Side-chain substitutions in a nanobody against a RusA-like resolvase

How can a binder cover a surface where aromatic rings lie among charged side chains? The strands of this RusA-like resolvase pose that problem: rings favor nonpolar company, while charges are costly to bury without a polar partner. All structures and binding effects described here are computed, and none is measured in a laboratory.

Target sequence: MEIDFFVPGLAAPQGSKNSYTIRNKAGKVVGVNIVEQNSKTLRPWRADVKVFAQKAMQERGQQICDDAIYLHCDFVMKRPSGTPKTRRTPPAVKKPDLDKLIRAIGDALKGTVYTEDSRIVEIRATKRIAEIGETPGVFIHVGVTDDDRVA

Starting nanobody: QLQLQESGPGLVKPSETLSLTCTVSGGSISSSSHIYGWIRQPPGKGLEWIGHIFSSGNTYYNPSLENRVTISVDTSKNQFSLKLSSVTAADTAVYYCARHDLFLMPPGGFGVRGQGTLVTVSS

Predicted structure:
Amino acid sequence: MEIDFFVPGLAAPQGSKNSYTIRNKAGKVVGVNIVEQNSKTLRPWRADVKVFAQKAMQERGQQICDDAIYLHCDFVMKRPSGTPKTRRTPPAVKKPDLDKLIRAIGDALKGTVYTEDSRIVEIRATKRIAEIGETPGVFIHVGVTDDDRVA
Amino acid sequence: QLQLQESGPGLVKPSETLSLTCTVSGGSISSSSHIYGWIRQPPGKGLEWIGHIFSSGNTYYNPSLENRVTISVDTSKNQFSLKLSSVTAADTAVYYCARHDLFLMPPGGFGVRGQGTLVTVSS
């Protein structure tokens, strides 16, 4: 199994949580709800990633995989309007954090590309500012590791 | 060693189609781990992304150019191409073909590129 594809859009981070108490009609605490801090942007983003991954799997005739896998991501962040047009594009040193962007991808691909996140044995990822005219999004490359192919 | 080499006319008349070919040597263009594309640098300006093509044939273009640009692959010749229609003097630039190489990725997302070819749009 091996696929590559691009997901256009503004990549959303995952792993920032808020908590609040759950109360009954009498005002008594009956639990704690833990919610994703960025859920309004994260859910649509993960849905898009999943749709593009499903399309890539179908186009390549690939089946969901239980093998040891690698995940490579290149996140293309929106080019800020003040970025100089005559110099090299600067590094993407602002939020969102790269590790949180990776987590959103890892969860979005579960159930489409691989069965469980524990199958991921290698992650490589970068975060960069879009070049002039480049569409923001993420380039994703995922496949079975060579370690499973060694005789 | 993997090498990319641009070829095509260096002079194109206004309103005509700019057509460039990139020949890949030292590796196969059909590898699914690689994405190929075109970038350009107008005189005195920074690099401008034109588009990418995946081994699947899927393409992604600069929105300002998408109505005029086509990127295609010929796996039998180990080549990919750029066509940009209805050119004007604003399309004068050095054009580079490039590979987006996630395994050896430097900053900027284009790990391997050709030397570039100047295309001038003039009467």

The binder's three variable loops, CDR1 to CDR3, face the target's strands and a neighboring helix, while its framework meets target loops. Numbering is sequential along each chain and follows no antibody scheme. Every substitution is in the binder, and each variant is compared with its parent, the best design so far.

1. Is H100F something I'd regret ordering? Probably; predicted binding gets far worse, and the parent stays. In CDR3, His100 hydrogen-bonds to target Asp74 and rests against target Phe139. The variant cannot be placed reliably, so its contacts are unknown, but phenylalanine lacks the ring nitrogens that plausibly let histidine suit an acidic neighbor.

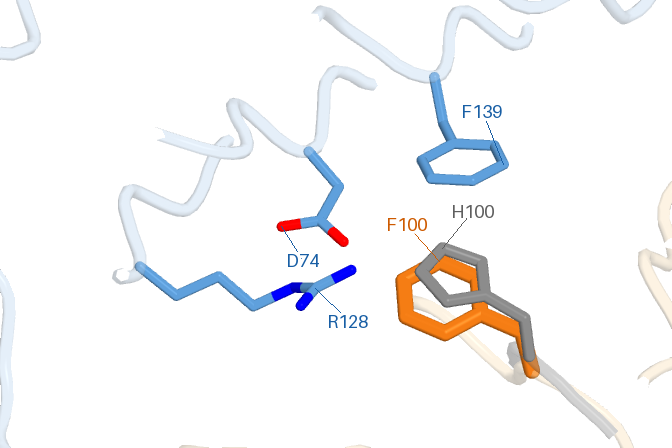
H100F overlaid on the parent's pose, with the old side chain gray, the new one orange, and target Asp74, Arg128 and Phe139 blue. In every panel, a dashed line is a polar contact in that particular model; the text goes by what most predictions agree on, which may be fewer bonds.

2. What is the call on S32I/F103R: keep, cut, or indifferent? Keep; predicted binding improves, and this becomes the parent. In CDR1, Ile32 trades serine's hydrogen bond to target Glu2 for packing against Glu2 and Arg60. In CDR3, Arg103 gives up phenylalanine's contact with target His72, lies against His141 and makes a backbone hydrogen bond to Arg124. Binder Leu102 also gains target Phe139 and Ile140. Broader packing may explain the gain, though this variant cannot divide the credit.

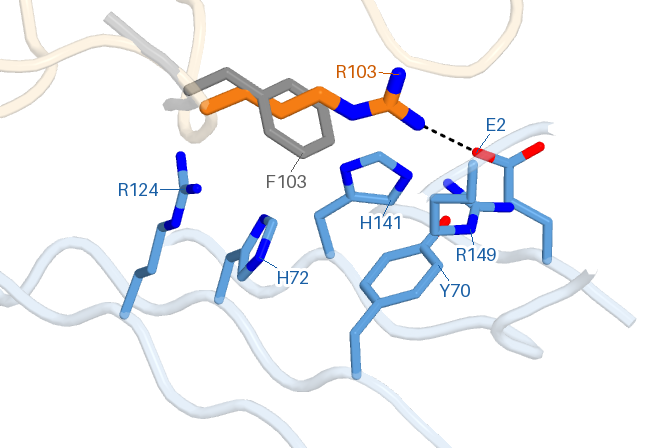
F103R with target Glu2, His72, Arg124 and His141.

3. How does G108S affect the bound state? Its predicted stability is about the same, so the parent stays. Gly108 in CDR3 only grazes target Asp74 and Thr126, and serine merely brushes target Arg128, suggesting a peripheral position.

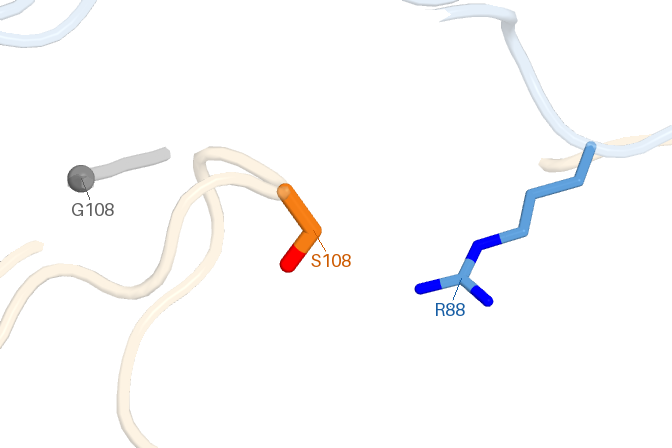
G108S with target Arg88, the parent overlaid on the variant's pose.

4. Does R103K improve recognition of the target? No; predicted recognition is essentially unaffected, and arginine is retained. Lysine keeps the backbone hydrogen bond to target Arg124 and leans on His72 in place of His141, while binder Met105 gains target Thr126. Either long, positive side chain seems acceptable here.

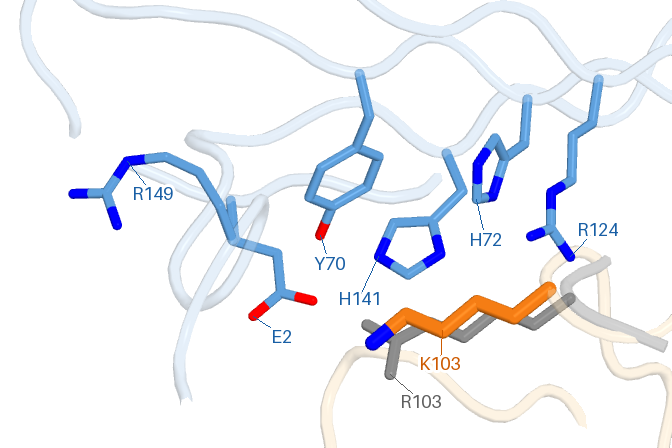
R103K with target Glu2, His72, Arg124 and His141.

5. Is the S55W version a better binder than the parent? No, it is predicted to be poorer and is set aside. Ser55 in CDR2 lightly touches target Asp4 and Arg60, whereas tryptophan presses against Arg60. Binder Phe54 and Met105 gain contacts, but binder Leu102 loses target His72. The bulky ring may shift the fit across the interface.

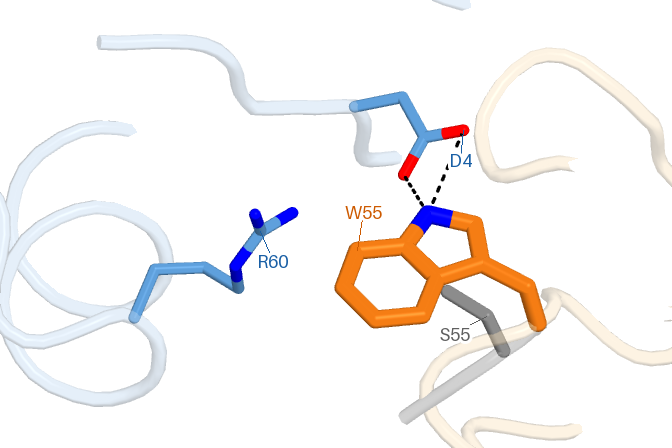
S55W with target Asp4 and Arg60.

6. Is F54Y predicted to strengthen or weaken binding? To weaken it greatly, so the parent stands. Phe54 in CDR2 nestles among target Phe5, Phe6 and Phe139. No dependable bound structure emerges for the variant, but one possibility is that this aromatic cluster accommodates an added hydroxyl poorly.

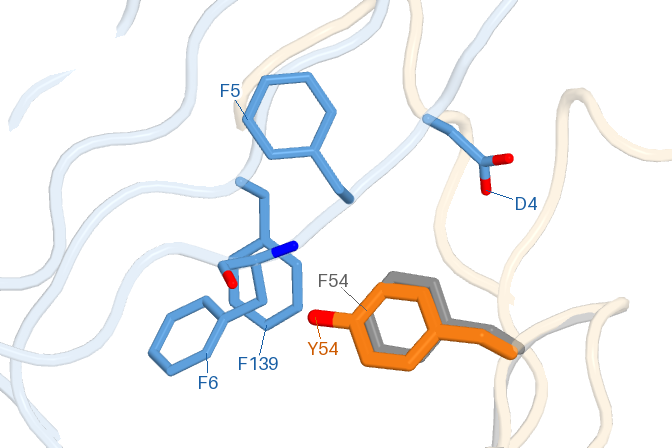
F54Y overlaid on the parent's pose, with target Asp4, Phe5, Phe6 and Phe139.

7. Would I regret ordering S33G? No, predicted binding improves greatly, and this becomes the parent. Ser33 in CDR1 touches target His141; glycine instead makes a backbone hydrogen bond to target Asp4. Binder Ile32 gains target Ile3 and Asp4, and binder Phe54 also reaches Asp4, although binder Leu102 loses packing with target His72, Asp74 and Ile140. Removing the side chain probably lets CDR1 settle closer to the strand.

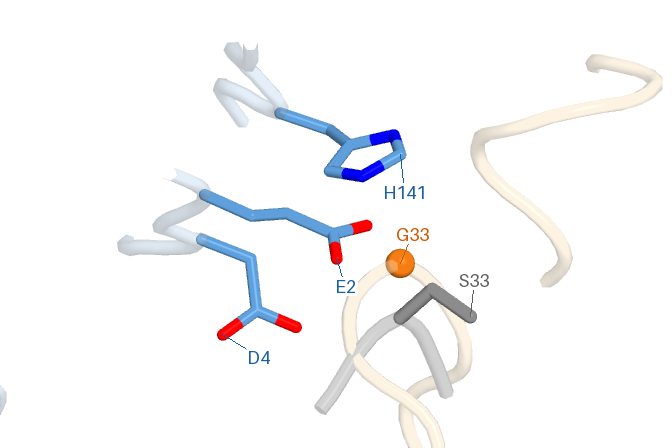
S33G with target Glu2, Asp4 and His141.

8. Keep, cut, or indifferent on G33D/F54V? Cut; predicted binding worsens sharply. Asp33 forms a salt bridge with target Arg60 and hydrogen-bonds to the backbone of Asp4, but binder Ile32 loses target Ile3 and Asp4, and binder Asn58 loses its bond to target Glu59. Val54 only skims target Phe6, leaving the aromatic cluster largely unmet. Crowding at 33, lost packing at 54, or both could outweigh the new contacts.

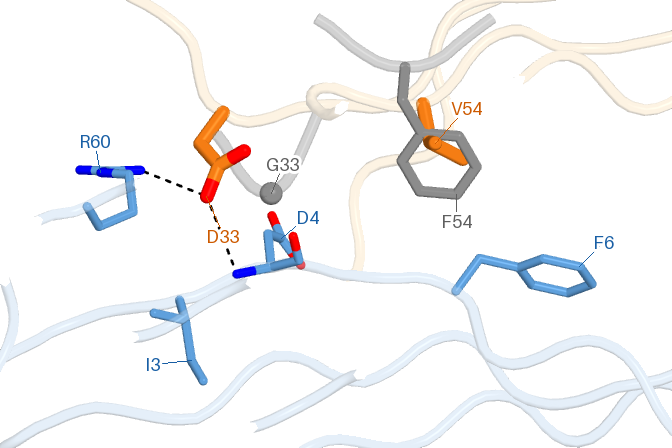
G33D/F54V with target Ile3, Asp4, Phe6 and Arg60, the parent overlaid on the variant's pose.

9. What does N58L/R103D do to the bound state? It is destabilized in the prediction, so the parent stays. Leucine in CDR2 cannot make asparagine's hydrogen bond to target Glu59, and binder Tyr60 loses its bond to the backbone of target Phe6. Asp103 hydrogen-bonds to target His72 and His141 but forfeits the salt bridge that arginine makes with Glu2 in this parent. Either substitution could be responsible.

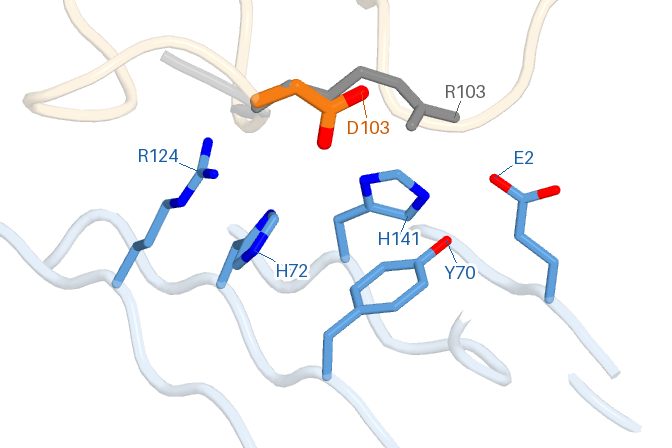
R103D with target Glu2, His72, Arg124 and His141.

10. Does I32S confer better recognition of the target? No, predicted recognition is far worse, and isoleucine stays. Ile32 spans target Glu2, Ile3, Asp4 and Arg60, while serine touches Glu2 and hydrogen-bonds to Asp4. Even charged residues offer carbon surface, and covering it appears to be worth more here than the new bond.

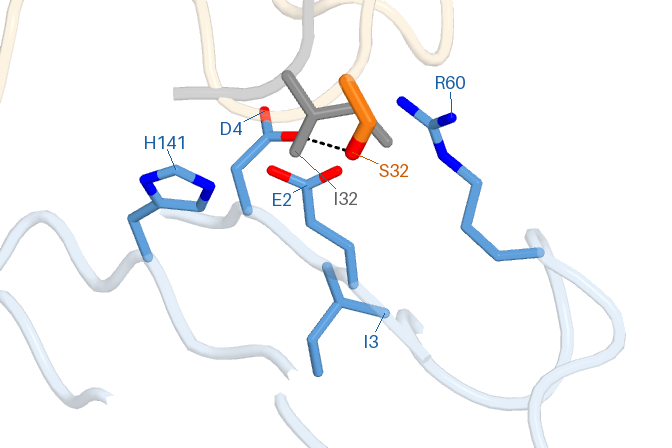
I32S with target Glu2, Ile3, Asp4 and Arg60.

11. Is I32H/S56E a better binder than the parent? No, it is predicted to be much poorer and is dropped. His32 hydrogen-bonds to target Arg60 but loses isoleucine's hold on Ile3 and Asp4. In CDR2, Glu56 replaces a serine that hardly reaches the target, forming a salt bridge with target Arg60 while approaching the like-charged Glu59. Binder Ser55, Asn58 and Tyr60 all lose hydrogen bonds. Lost packing and repulsion may both contribute.

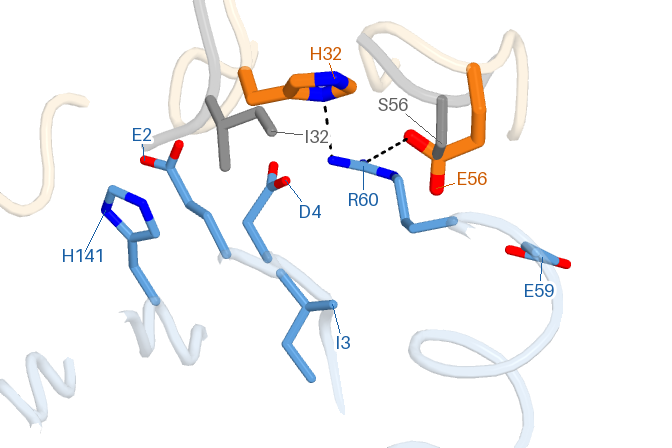
I32H/S56E with target Glu2, Ile3, Asp4, Glu59 and Arg60.

12. Is H34R/F54W expected to strengthen or weaken binding? To weaken it greatly, so neither substitution is kept. Arg34 in CDR1, like histidine, only brushes target Asp4. Trp54 meets the same target residues as phenylalanine: Asp4, Phe5, Phe6 and Phe139. Binder Tyr60 loses its bond to the target backbone, but the contacts do not readily explain so large a drop.

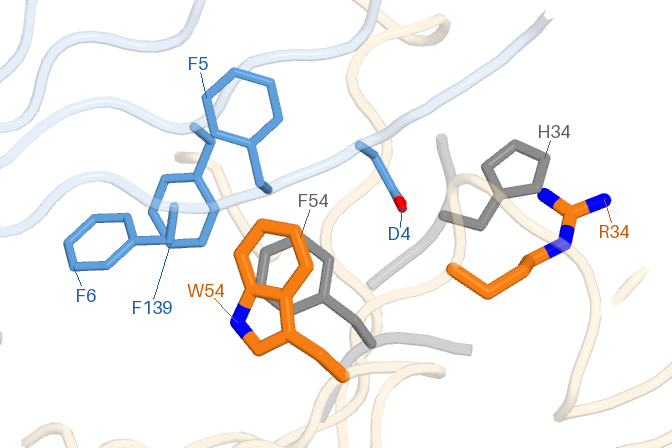
H34R/F54W with target Asp4, Phe5, Phe6 and Phe139.

13. Is N58Q an order I'd regret? Not really; predicted binding is about unchanged, and the parent stays. Glutamine gives up the hydrogen bond to target Glu59 and grazes Phe5 and Phe6, while binder Ile35 loses target Phe139. That hydrogen bond therefore seems dispensable.

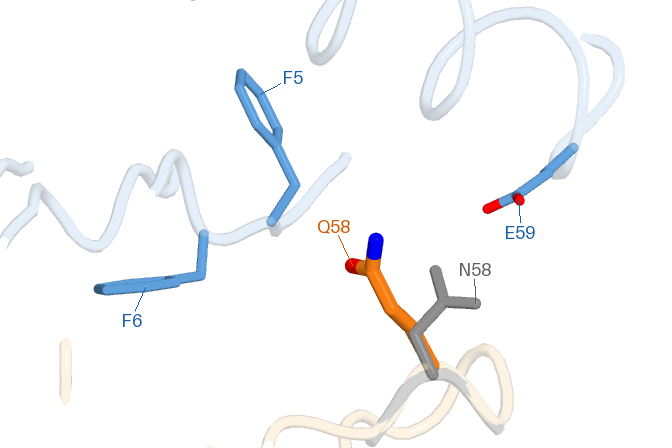
N58Q with target Phe5, Phe6 and Glu59.

14. What is the call on F54Y/M105S: keep, cut, or indifferent? Cut; predicted binding is far worse. Tyr54 keeps the aromatic contacts and hydrogen-bonds to the backbone of target Phe6, but binder Tyr60 loses its own bond there. In CDR3, Ser105 abandons methionine's packing with target Cys73, Asp74 and Arg124, scarcely reaching Thr126. Since F54Y alone fares badly in variant 6, the cost of serine is uncertain.

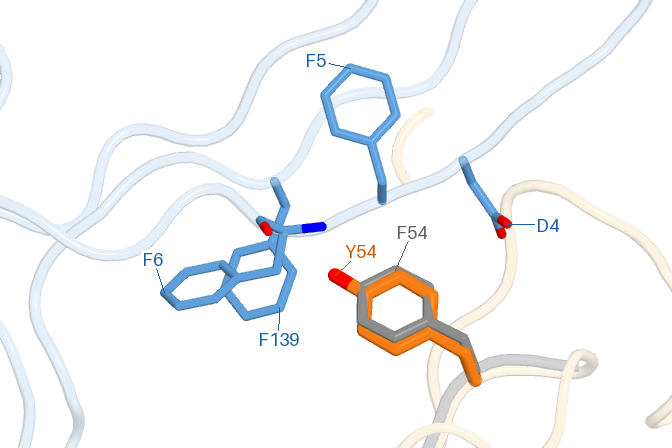
F54Y with target Asp4, Phe5, Phe6 and Phe139.

15. How would you characterize the impact of G33A on the bound state? The modelled complex is strongly destabilized, and glycine stays. Alanine preserves the backbone hydrogen bond to target Asp4 and adds contact with His141, yet binder Ile32 loses target Ile3. As with serine and aspartate at 33, even a methyl group seems to keep its neighbor from seating fully.

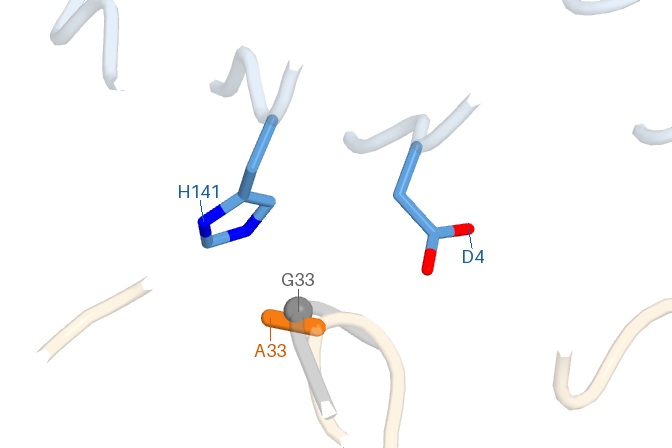
G33A with target Asp4 and His141.

16. Does M105L improve recognition of the target? Yes, predicted recognition improves, and this becomes the parent. Leucine retains methionine's contacts with target Cys73, Asp74 and Arg124 and adds Ala125. Its branched shape may fit these strands more snugly, enough to offset the loss of binder Arg103's backbone bond to target Arg124.

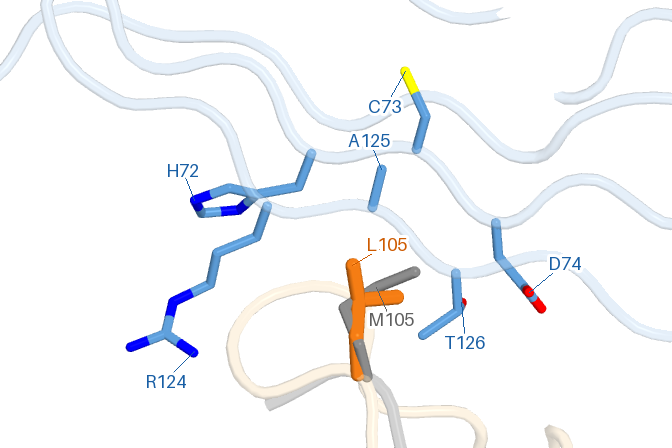
M105L with target Cys73, Asp74, Arg124 and Ala125.

17. Is the I32S version of this parent the better binder? No, it is predicted to be far poorer, and the parent stands. Serine touches target Glu2 and now hydrogen-bonds to Arg60, but loses isoleucine's contacts with Ile3 and Asp4. Binder Arg103 regains its backbone bond to target Arg124. As in variant 10, polar bonds apparently cannot replace the packing.

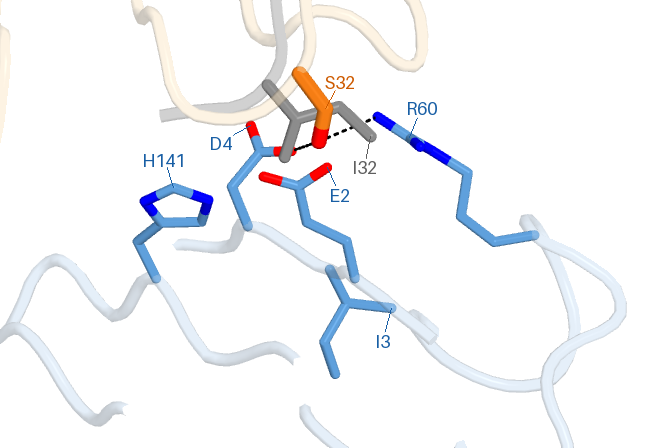
I32S with target Glu2, Ile3, Asp4 and Arg60.

Which design comes out best overall? Variant 16, carrying S32I/S33G/F103R/M105L, is predicted to bind far better than the start, and its interface is modelled with confidence.

Final sequence: QLQLQESGPGLVKPSETLSLTCTVSGGSISSIGHIYGWIRQPPGKGLEWIGHIFSSGNTYYNPSLENRVTISVDTSKNQFSLKLSSVTAADTAVYYCARHDLRLLPPGGFGVRGQGTLVTVSS

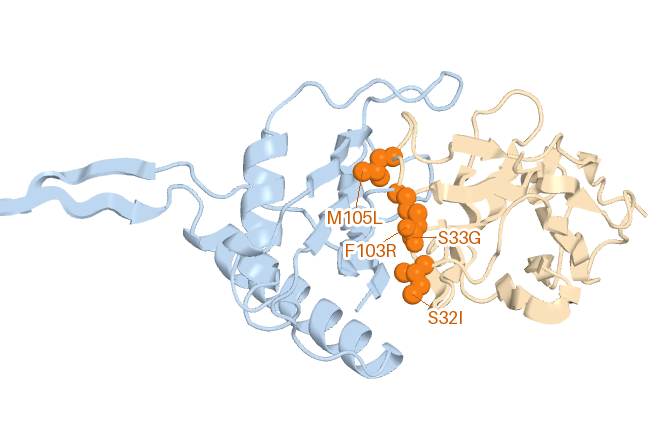
The final complex, with the target pale blue, the binder pale orange and the side chains changed by S32I/S33G/F103R/M105L as orange spheres.

What does this target want from a binder? The predictions favor a close fit along its strands. In CDR1, that means a branched, nonpolar Ile32 across target Glu2, Ile3, Asp4 and Arg60, with no side chain at binder position 33. In CDR2, they favor the plain aromatic ring of Phe54 against target Phe5, Phe6 and Phe139. In CDR3, they favor a hydrogen-bonding His100 beside target Asp74, leucine at 105 reaching target Ala125, and probably a long, positive side chain at 103, where arginine and lysine perform alike. Binder position 58 tolerates glutamine, and 108 tolerates serine.

The predictions argue against serine at 32, even a small side chain at 33, tyrosine at 54, tryptophan at 55 and phenylalanine at 100. Valine or tryptophan at 54, and acids at 33, 56 or 103, are also suspect, though they appear only in paired substitutions. On this surface, the computed results favor preserving snug packing over trading it for a new hydrogen bond or salt bridge.